Design review: a minibinder for a Bacteroidota transposase zinc-ribbon protein

The starting design is a helical minibinder of 93 residues, modelled against a transposase zinc-ribbon domain-containing protein from Bacteroidota. All structures and binding outcomes here are computed, and none comes from an experiment.

Target sequence: MDEIFKIFKDIDLEAIRGMFPREEDCLKFLAQQKWKDGFVCRKCGHRNYCEGRMPSSRRCTRCKHEESAKAHTIFHHCRLPLPEAFALASVICRNPGISSYELARNLNLRQMTCWKLRKKIEECQQLLEKTEL

Starting binder: SEELRRSLRRGIGMLEASGEVDEEIEHHVVETKQMFVNFVRRNIALVRRNEAARRGFRALRAFIATDDDSAETLAAVLKAVLEGVESVVAAAQ

Co-folded model of the target and the binder:
């Protein structure tokens, strides 16, 4: 995720929209970043995979556990289409002081959606103290 | 933390009275959740020692991880958070 945040911070919104116009483009990028050091099955630790059912997903060849490209990223369980979620993430990373209200108005999104993604980004960047409670 | 508790109670009341989440309720709930996040940051040692506070924080983390924004779910999260905040305040006296 750290490399993803560097890209979102350094590249303006128009460039992000041009690079990631479709869900498939987003999924390929997330898979490349998440698995850049190789695939490791989260269930059994096996390193060999085949293509899963969904685009850019990977299935462990030993235990058959499938992992989507979105899984264990800030976009997991996000309601937004991924191109819109990428745009939102880009604005958050470039404007850390921007409010969820202003994000929602500027991007025509729900405030709760903006707030949740901001918290996921903050948690990944360790801005919110994590406790095993 | 008096402000946070009042905000939590108001949010719960708005959600239970409405049964739906409109823009005004959503704004209030988002602001209240941010106040709680700030409260945890300022009081992390007390939160770690307090089971009700830990439950409230876990409820919020689970909510962030899910796409369920229904009025019932939001109210339940705020109630769990309120219980935790009240417990921390009581223990601090």
């Amino acid at each position: 995720m750290d490399e993803i945040f560097k890209i979102f911070k350094d590249i303006d919104l128009e460039a992000i929209r041009g690079m990631f116009p479709r869900e498939e483009d987003c999924l390929k990028f997330l898979a490349q970043q998440k698995w850049k050091d190789g695939f490791v099955c989260r269930k059994c630790g096996h390193r060999n995979y085949c293509e899963g059912r969904m685009p850019s997903s990977r299935r462990c060849t030993r235990c058959k556990h499938e992992e989507s490209a979105k899984a264990h990223t800030i976009f997991h369980h996000c309601r937004l289409p991924l191109p819109e979620a990428f745009a939102l993430a880009s604005v958050i990373c470039r404007n850390p002081g921007i409010s969820s209200y202003e994000l929602a108005r500027n991007l025509n999104l729900r405030q709760m959606t903006c707030w949740k993604l901001r918290k996921k980004i903050e948690e990944c960047q360790q801005l919110l103290e994590k406790t095993e409670l | 933390s008096e402000e946070l508790r009042r905000s939590l109670r108001r949010g719960i009341g708005m959600l239970e009275a409405s049964g739906e989440v409109d823009e005004e309720i959503e704004h209030h709930v988002v602001e209240t959740k941010q106040m709680f996040v700030n409260f945890v940051r300022r009081n992390i040692a007390l939160v770690r020692r307090n089971e009700a506070a830990r439950r409230g924080f876990r409820a919020l983390r689970a909510f962030i991880a899910t796409d369920d924004d229904s009025a019932e779910t939001l109210a339940a999260v705020l109630k769990a958070v309120l219980e935790g905040v009240e417990s921390v305040v009581a223990a601090a006296q």

The binder lays helices 2 and 4 along the target helix that bears Q111, M112, W115, K116, K119 and K120. Binder helix 3 and the start of helix 4 meet the target's tail, which ends at L133, while the loop after helix 4 reaches target R79 and K116. Mutations always refer to the binder, and each step is compared with the baseline, the best design up to that point.

Step 1. With V30->A/R48->F/R58->K, the design is predicted to bind more loosely than the baseline. Binder V30 sits against target Q111, M112 and W115, R48 forms a salt bridge with E129, and R58 hydrogen-bonds to the backbone of L133. The variant cannot be placed reliably. A smaller side chain at 30 and a lost charge at 48 are plausible causes, but their effects cannot be separated.

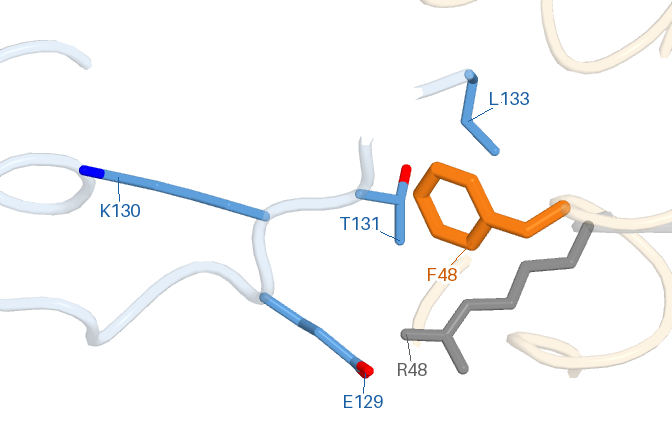
R48->F is laid onto the earlier pose near target E129, K130, T131 and L133, with the old side chain gray, the new one orange and the target's residues blue. Dashes in these pictures mark polar contacts in a single prediction; the discussion ignores those that don't recur across predictions.

Step 2. Carrying E26->K, the binder is expected to attach less firmly. E26, on helix 2, lies against target R110, Q111 and M112 and forms a salt bridge with R110. The lysine variant has no dependable pose, probably because it trades that attraction for a positive charge beside an arginine.

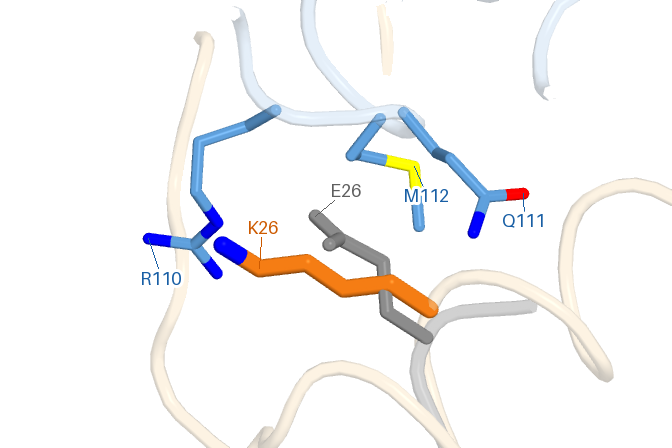
E26->K is overlaid on the earlier pose with target R110, Q111 and M112.

Step 3. In terms of binding, E26->S/R41->L/D69->S is a predicted setback. Each original residue makes a salt bridge: E26 with target R110, R41 with E122, and D69 with R79 and K116. The replacements are all neutral, and the binding mode becomes uncertain. Lost charge pairing is a reasonable explanation, without singling out any position.

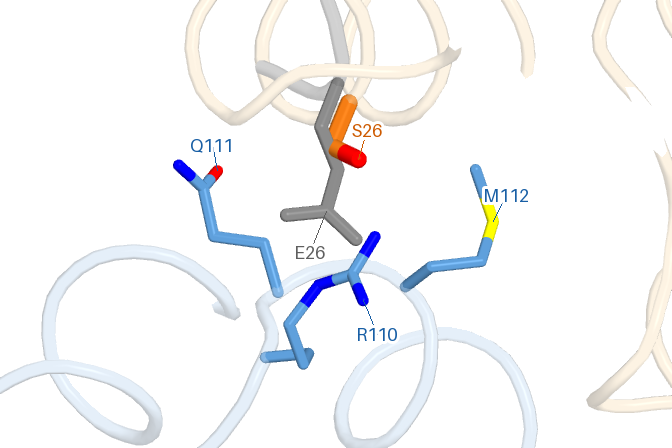
E26->S is set on the earlier pose beside target R110, Q111 and M112.

Step 4. The calculations indicate that R61->M/A65->D/T66->S strongly favors complex formation, and this design becomes the baseline. On helix 4, R61 gives up a hydrogen bond to the backbone of target T131, and methionine only grazes L128. A65 merely brushes H77 and K120, whereas D65 bonds to H77 through its backbone. S66 keeps the backbone bond to K116. Lowering the binder's positive charge may suit this basic surface, but no mutation can be credited alone.

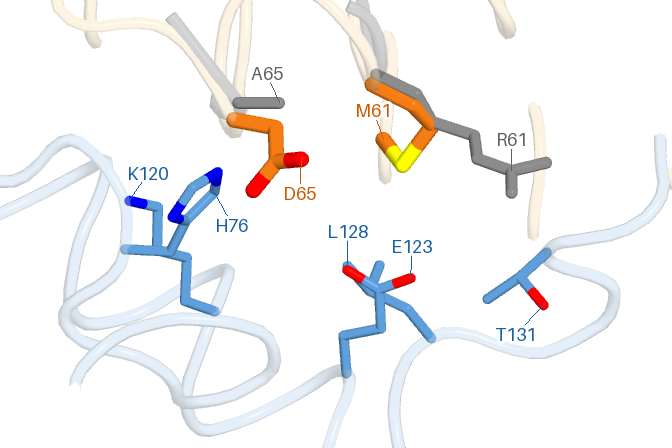
R61->M and A65->D are shown with target H76, K120, E123, L128 and T131.

Step 5. For Q34->R, predicted binding worsens sharply. Q34, on helix 2, hydrogen-bonds to target W115 and K119, and with arginine no convincing complex emerges. Glutamine's amide can both donate and accept hydrogen bonds. Arginine is longer, only donates and would bring a positive charge toward K119, which likely makes it a poor substitute.

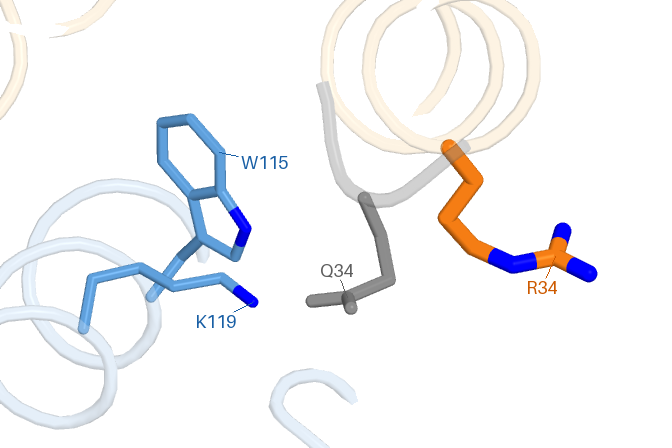
Q34->R is shown with target W115 and K119.

Step 6. I64->Q yields a far looser binder than the baseline in the model. I64, on helix 4, nestles against target W115, K119 and K120, and the glutamine variant finds no reliable placement. The tryptophan ring and the lysines' hydrocarbon stems offer a nonpolar surface that presumably suits isoleucine better than a polar amide.

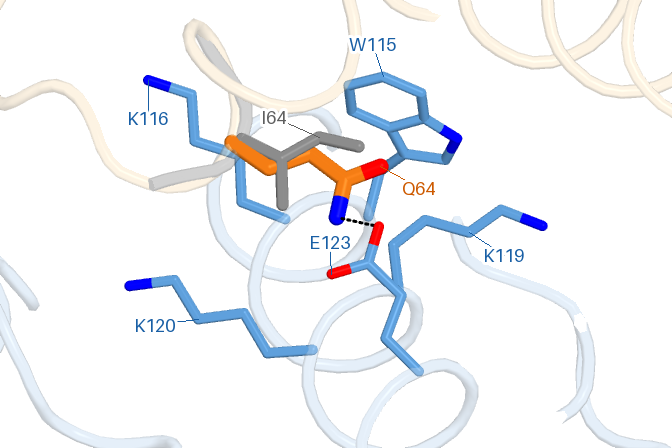
I64->Q appears among target W115, K116, K119, K120 and E123.

Step 7. Carrying K33->N, the binder is predicted to attach much more firmly, and this becomes the new baseline. Both side chains rest on target W115 from helix 2, so the local contact does not explain the gain. Elsewhere, binder H27 stops packing against Q111, and R41 loses both its salt bridge with E122 and its unfavorable closeness to K119. Removing a lysine near the target's basic helix may ease repulsion.

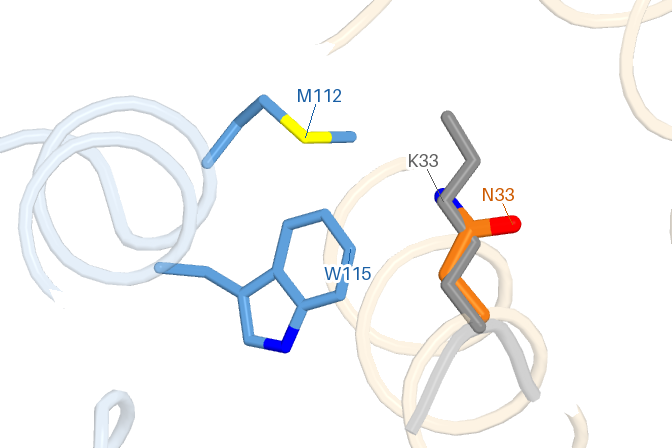
K33->N is shown beside target M112 and W115.

Step 8. For binding, R42->E/I44->L/A92->S is computed to be neither a gain nor a loss, so the baseline stands. Positions 42 and 92 make no lasting contact with the target before or after. On helix 3, leucine loses the packing of I44 against target E129 and L133, and binder V47 also leaves L133. These particular tail contacts appear dispensable, at least in this combination.

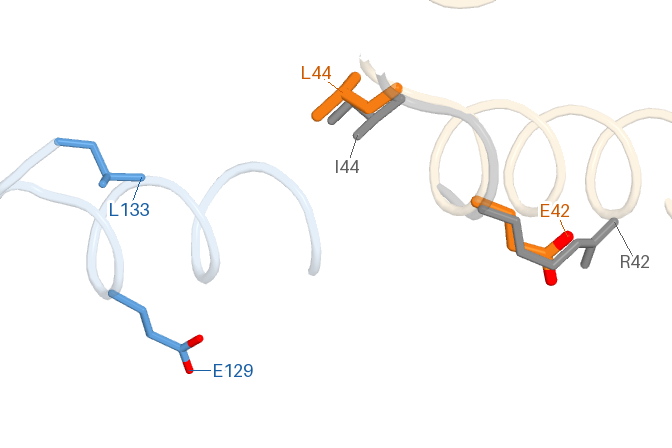
I44->L and R42->E are shown with target E129 and L133.

Step 9. In the calculations, Q34->L/L60->K/D67->A strongly disfavors complex formation. Leucine cannot make the hydrogen bonds of Q34 to target W115 and K119, and K60 loses the packing of L60 on W115. A67 keeps its backbone bond to R79 but no longer packs against H77 and R79. Binder V30 also slips from M112, and I64 from K120. Disruption around W115 is a likely contributor, though the blame cannot be divided.

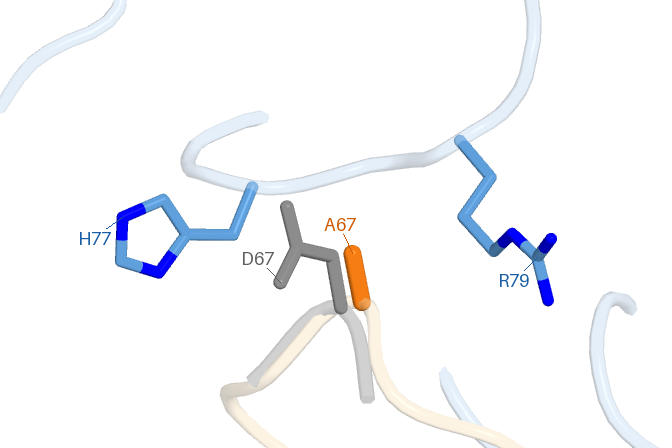
D67->A is shown beside target H77 and R79.

Step 10. With D65->Y, predicted binding holds about level, and D65 stays. The backbone bond to target H77 disappears, while the tyrosine lies against K120 and E123 and hydrogen-bonds to E123. The new contacts may offset the old one, and the end of helix 4 evidently has room for a large ring.

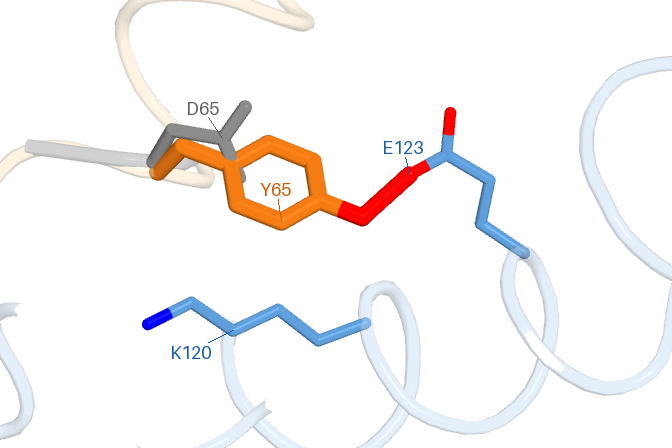
D65->Y is shown with target K120 and E123.

Step 11. E26->Y/R54->E/F63->D gives a binder predicted to be far looser than the baseline. E26 pairs with target R110, R54 bonds to the backbone of L133, and F63 packs against M112 and K116. The variant has no trustworthy pose. It removes a salt bridge, puts an acid by the target's C-terminus and replaces an aromatic ring with a charge, any of which could be costly.

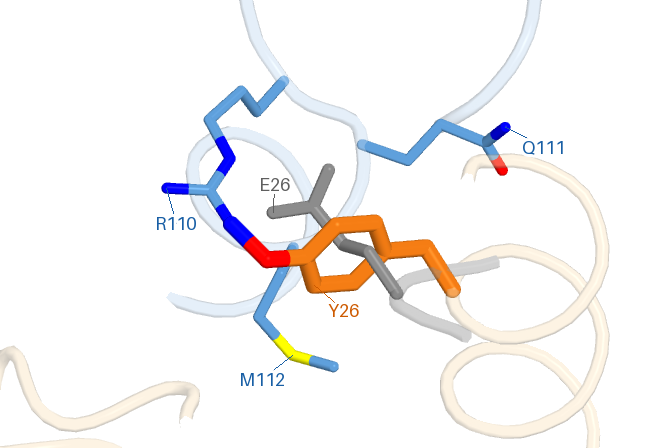
E26->Y is shown near target R110, Q111 and M112.

Step 12. Carrying I64->N/S66->Q/D69->H, the binder is expected to attach much less firmly. In the baseline, I64 covers target W115, K119 and K120, S66 makes a backbone bond to K116, and D69 forms salt bridges with R110 and K116. The variant's position is unresolved. Another amide at 64 echoes step 6, although losing the acid at 69 or enlarging residue 66 may also matter.

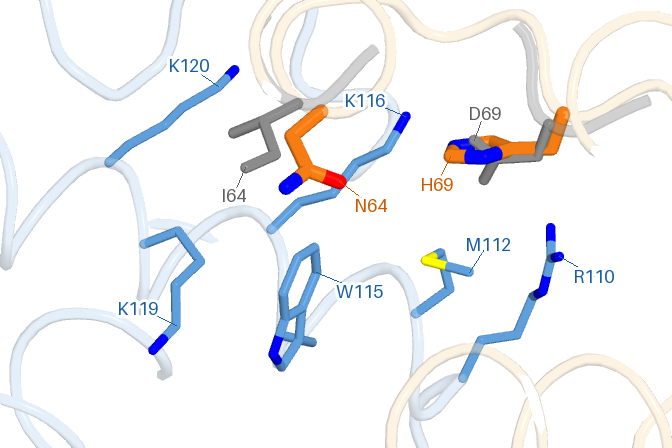
I64->N and D69->H are laid onto the earlier pose with target R110, M112, W115, K116, K119 and K120.

Step 13. In terms of binding, V29->M is a large predicted loss. V29, on helix 2, packs against target M112, and the methionine variant cannot be positioned with confidence. Both residues are nonpolar, so shape is the likelier issue: a long, flexible chain may not fit where compact valine does.

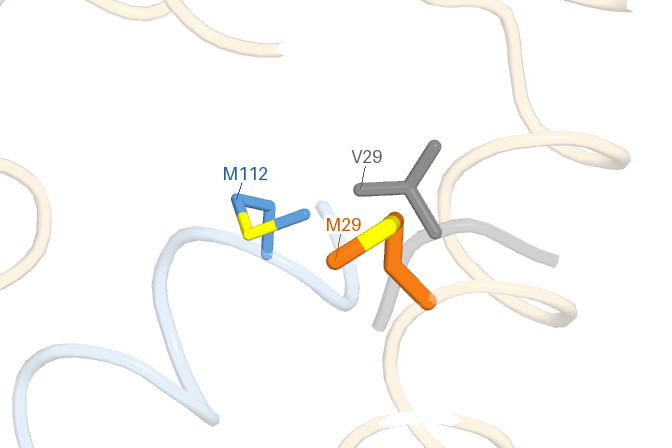
V29->M is shown next to target M112.

Step 14. The calculations find D65->N roughly neutral toward complex formation, and the baseline is unchanged. Asparagine hydrogen-bonds to target E123 in place of the backbone bond to H77, and binder I64 loses touch with K120. Together with step 10, this suggests that the baseline needs neither a negative charge at 65 nor that bond to H77.

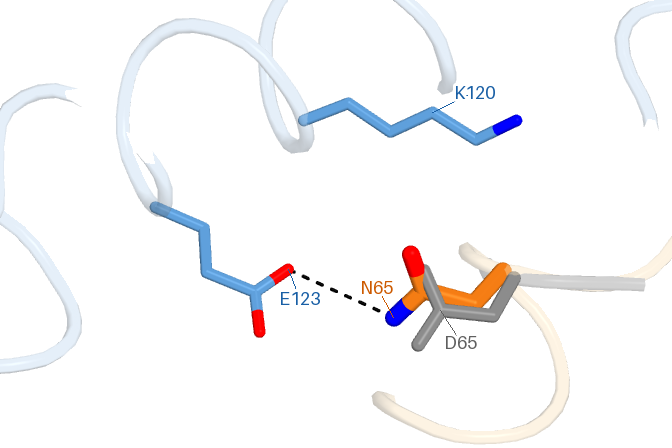
D65->N is shown with target K120 and E123.

Step 15. For E26->L, predicted binding worsens. Leucine packs against target Q111, M112 and W115 but cannot form the salt bridge to R110. Binder V29 shifts from M112 to W115, F63 gains W115 and M61 reaches E123, while H27 and V30 lose contacts with Q111. The extra packing apparently fails to replace the charge pair, consistent with the decline in every variant lacking E26.

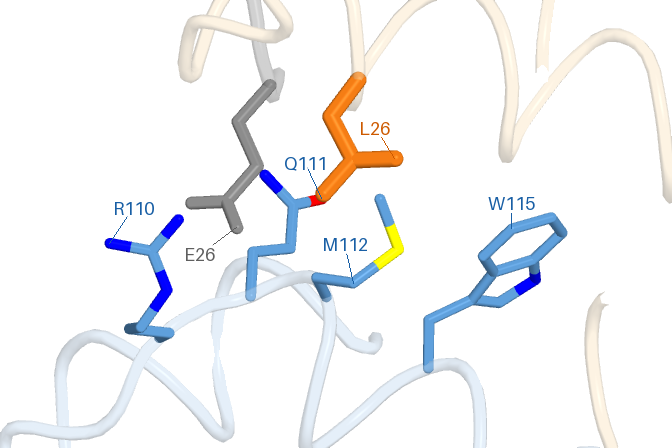
E26->L is shown among target R110, Q111, M112 and W115.

Step 16. R58->F/M61->I/F63->I, all on helix 4, makes a looser binder than the baseline in the model. F58 packs on target L133, which arginine only skims, and I61 gains K130. I63 retains the backbone bond to K116 but loses the ring's packing on M112 and K116. Elsewhere, binder H27 gains Y101, and I44 and R48 gain contacts with E132, but V29 loses M112, D65 loses H77 and D69 loses its bridge to K116. Added contact with the tail seems not to repay the losses around M112 and K116.

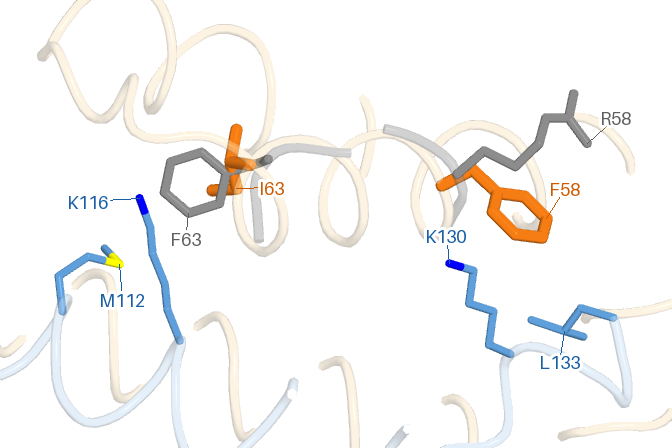
F63->I and R58->F are shown with target M112, K116, K130 and L133.

Step 17. Carrying S1->M/I44->G/F57->K, the binder is predicted to attach far less firmly. Position 1 makes no stable target contact in either form. G44 loses target E129 and L133, and K57 loses the packing of F57 on K130 and L133. Binder V47 and D65 lose L133 and H77 respectively, while D69 gains a bridge to R79. Since step 8 tolerates the same lost contacts at 44, suspicion falls on losing F57 or on glycine destabilizing helix 3, though neither is tested alone.

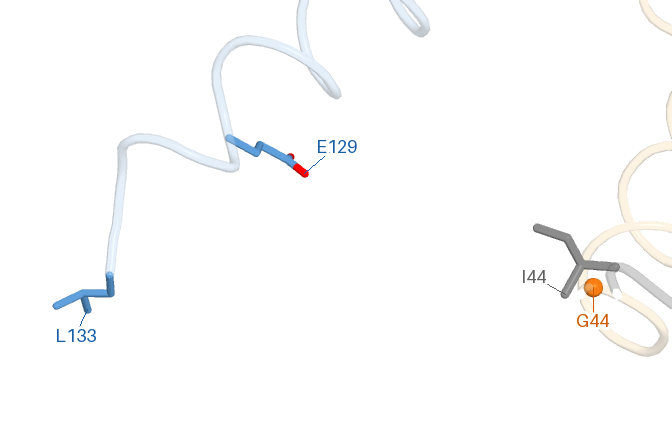
I44->G is shown near target E129 and L133.

The best design overall is the one from step 7, which carries K33->N/R61->M/A65->D/T66->S. It is predicted to bind far better than the start, and its interface is modelled with confidence.

Final binder: SEELRRSLRRGIGMLEASGEVDEEIEHHVVETNQMFVNFVRRNIALVRRNEAARRGFRALMAFIDSDDDSAETLAAVLKAVLEGVESVVAAAQ

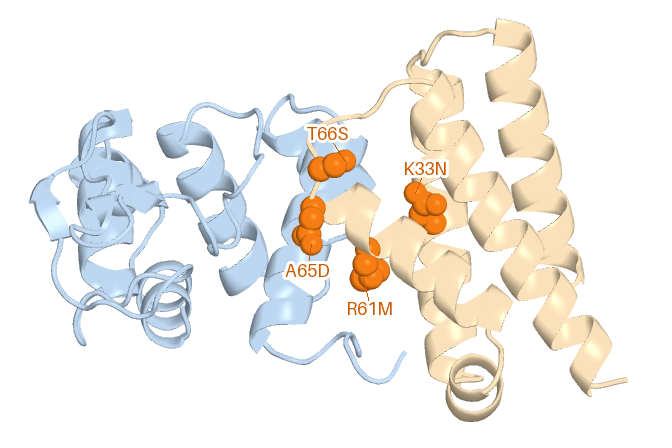
The final complex is shown with the target pale blue, the binder pale orange and the side chains that differ from the start as orange spheres.

The predictions favor a binder that fits closely around target M112 and W115 and complements the basic residues nearby. Single mutations give the clearest guidance: on the binder, keep an acid at 26 for target R110, compact valine at 29 for M112, glutamine at 34 for W115 and K119, and a nonpolar residue such as isoleucine at 64. Asparagine is strongly preferred to lysine at 33.

Combined mutations give weaker support for keeping binder V30, L60 and F63 against that same helix, D69 near target R110 and K116, and F57 against the tail. M61, D65 and S66 are favored as a group, although 65 also accepts tyrosine or asparagine. The predictions argue against positive charge at 26, 33 or 34, polar amides at 64, a longer chain at 29, and giving up contacts around M112 and K116 for more packing on the tail.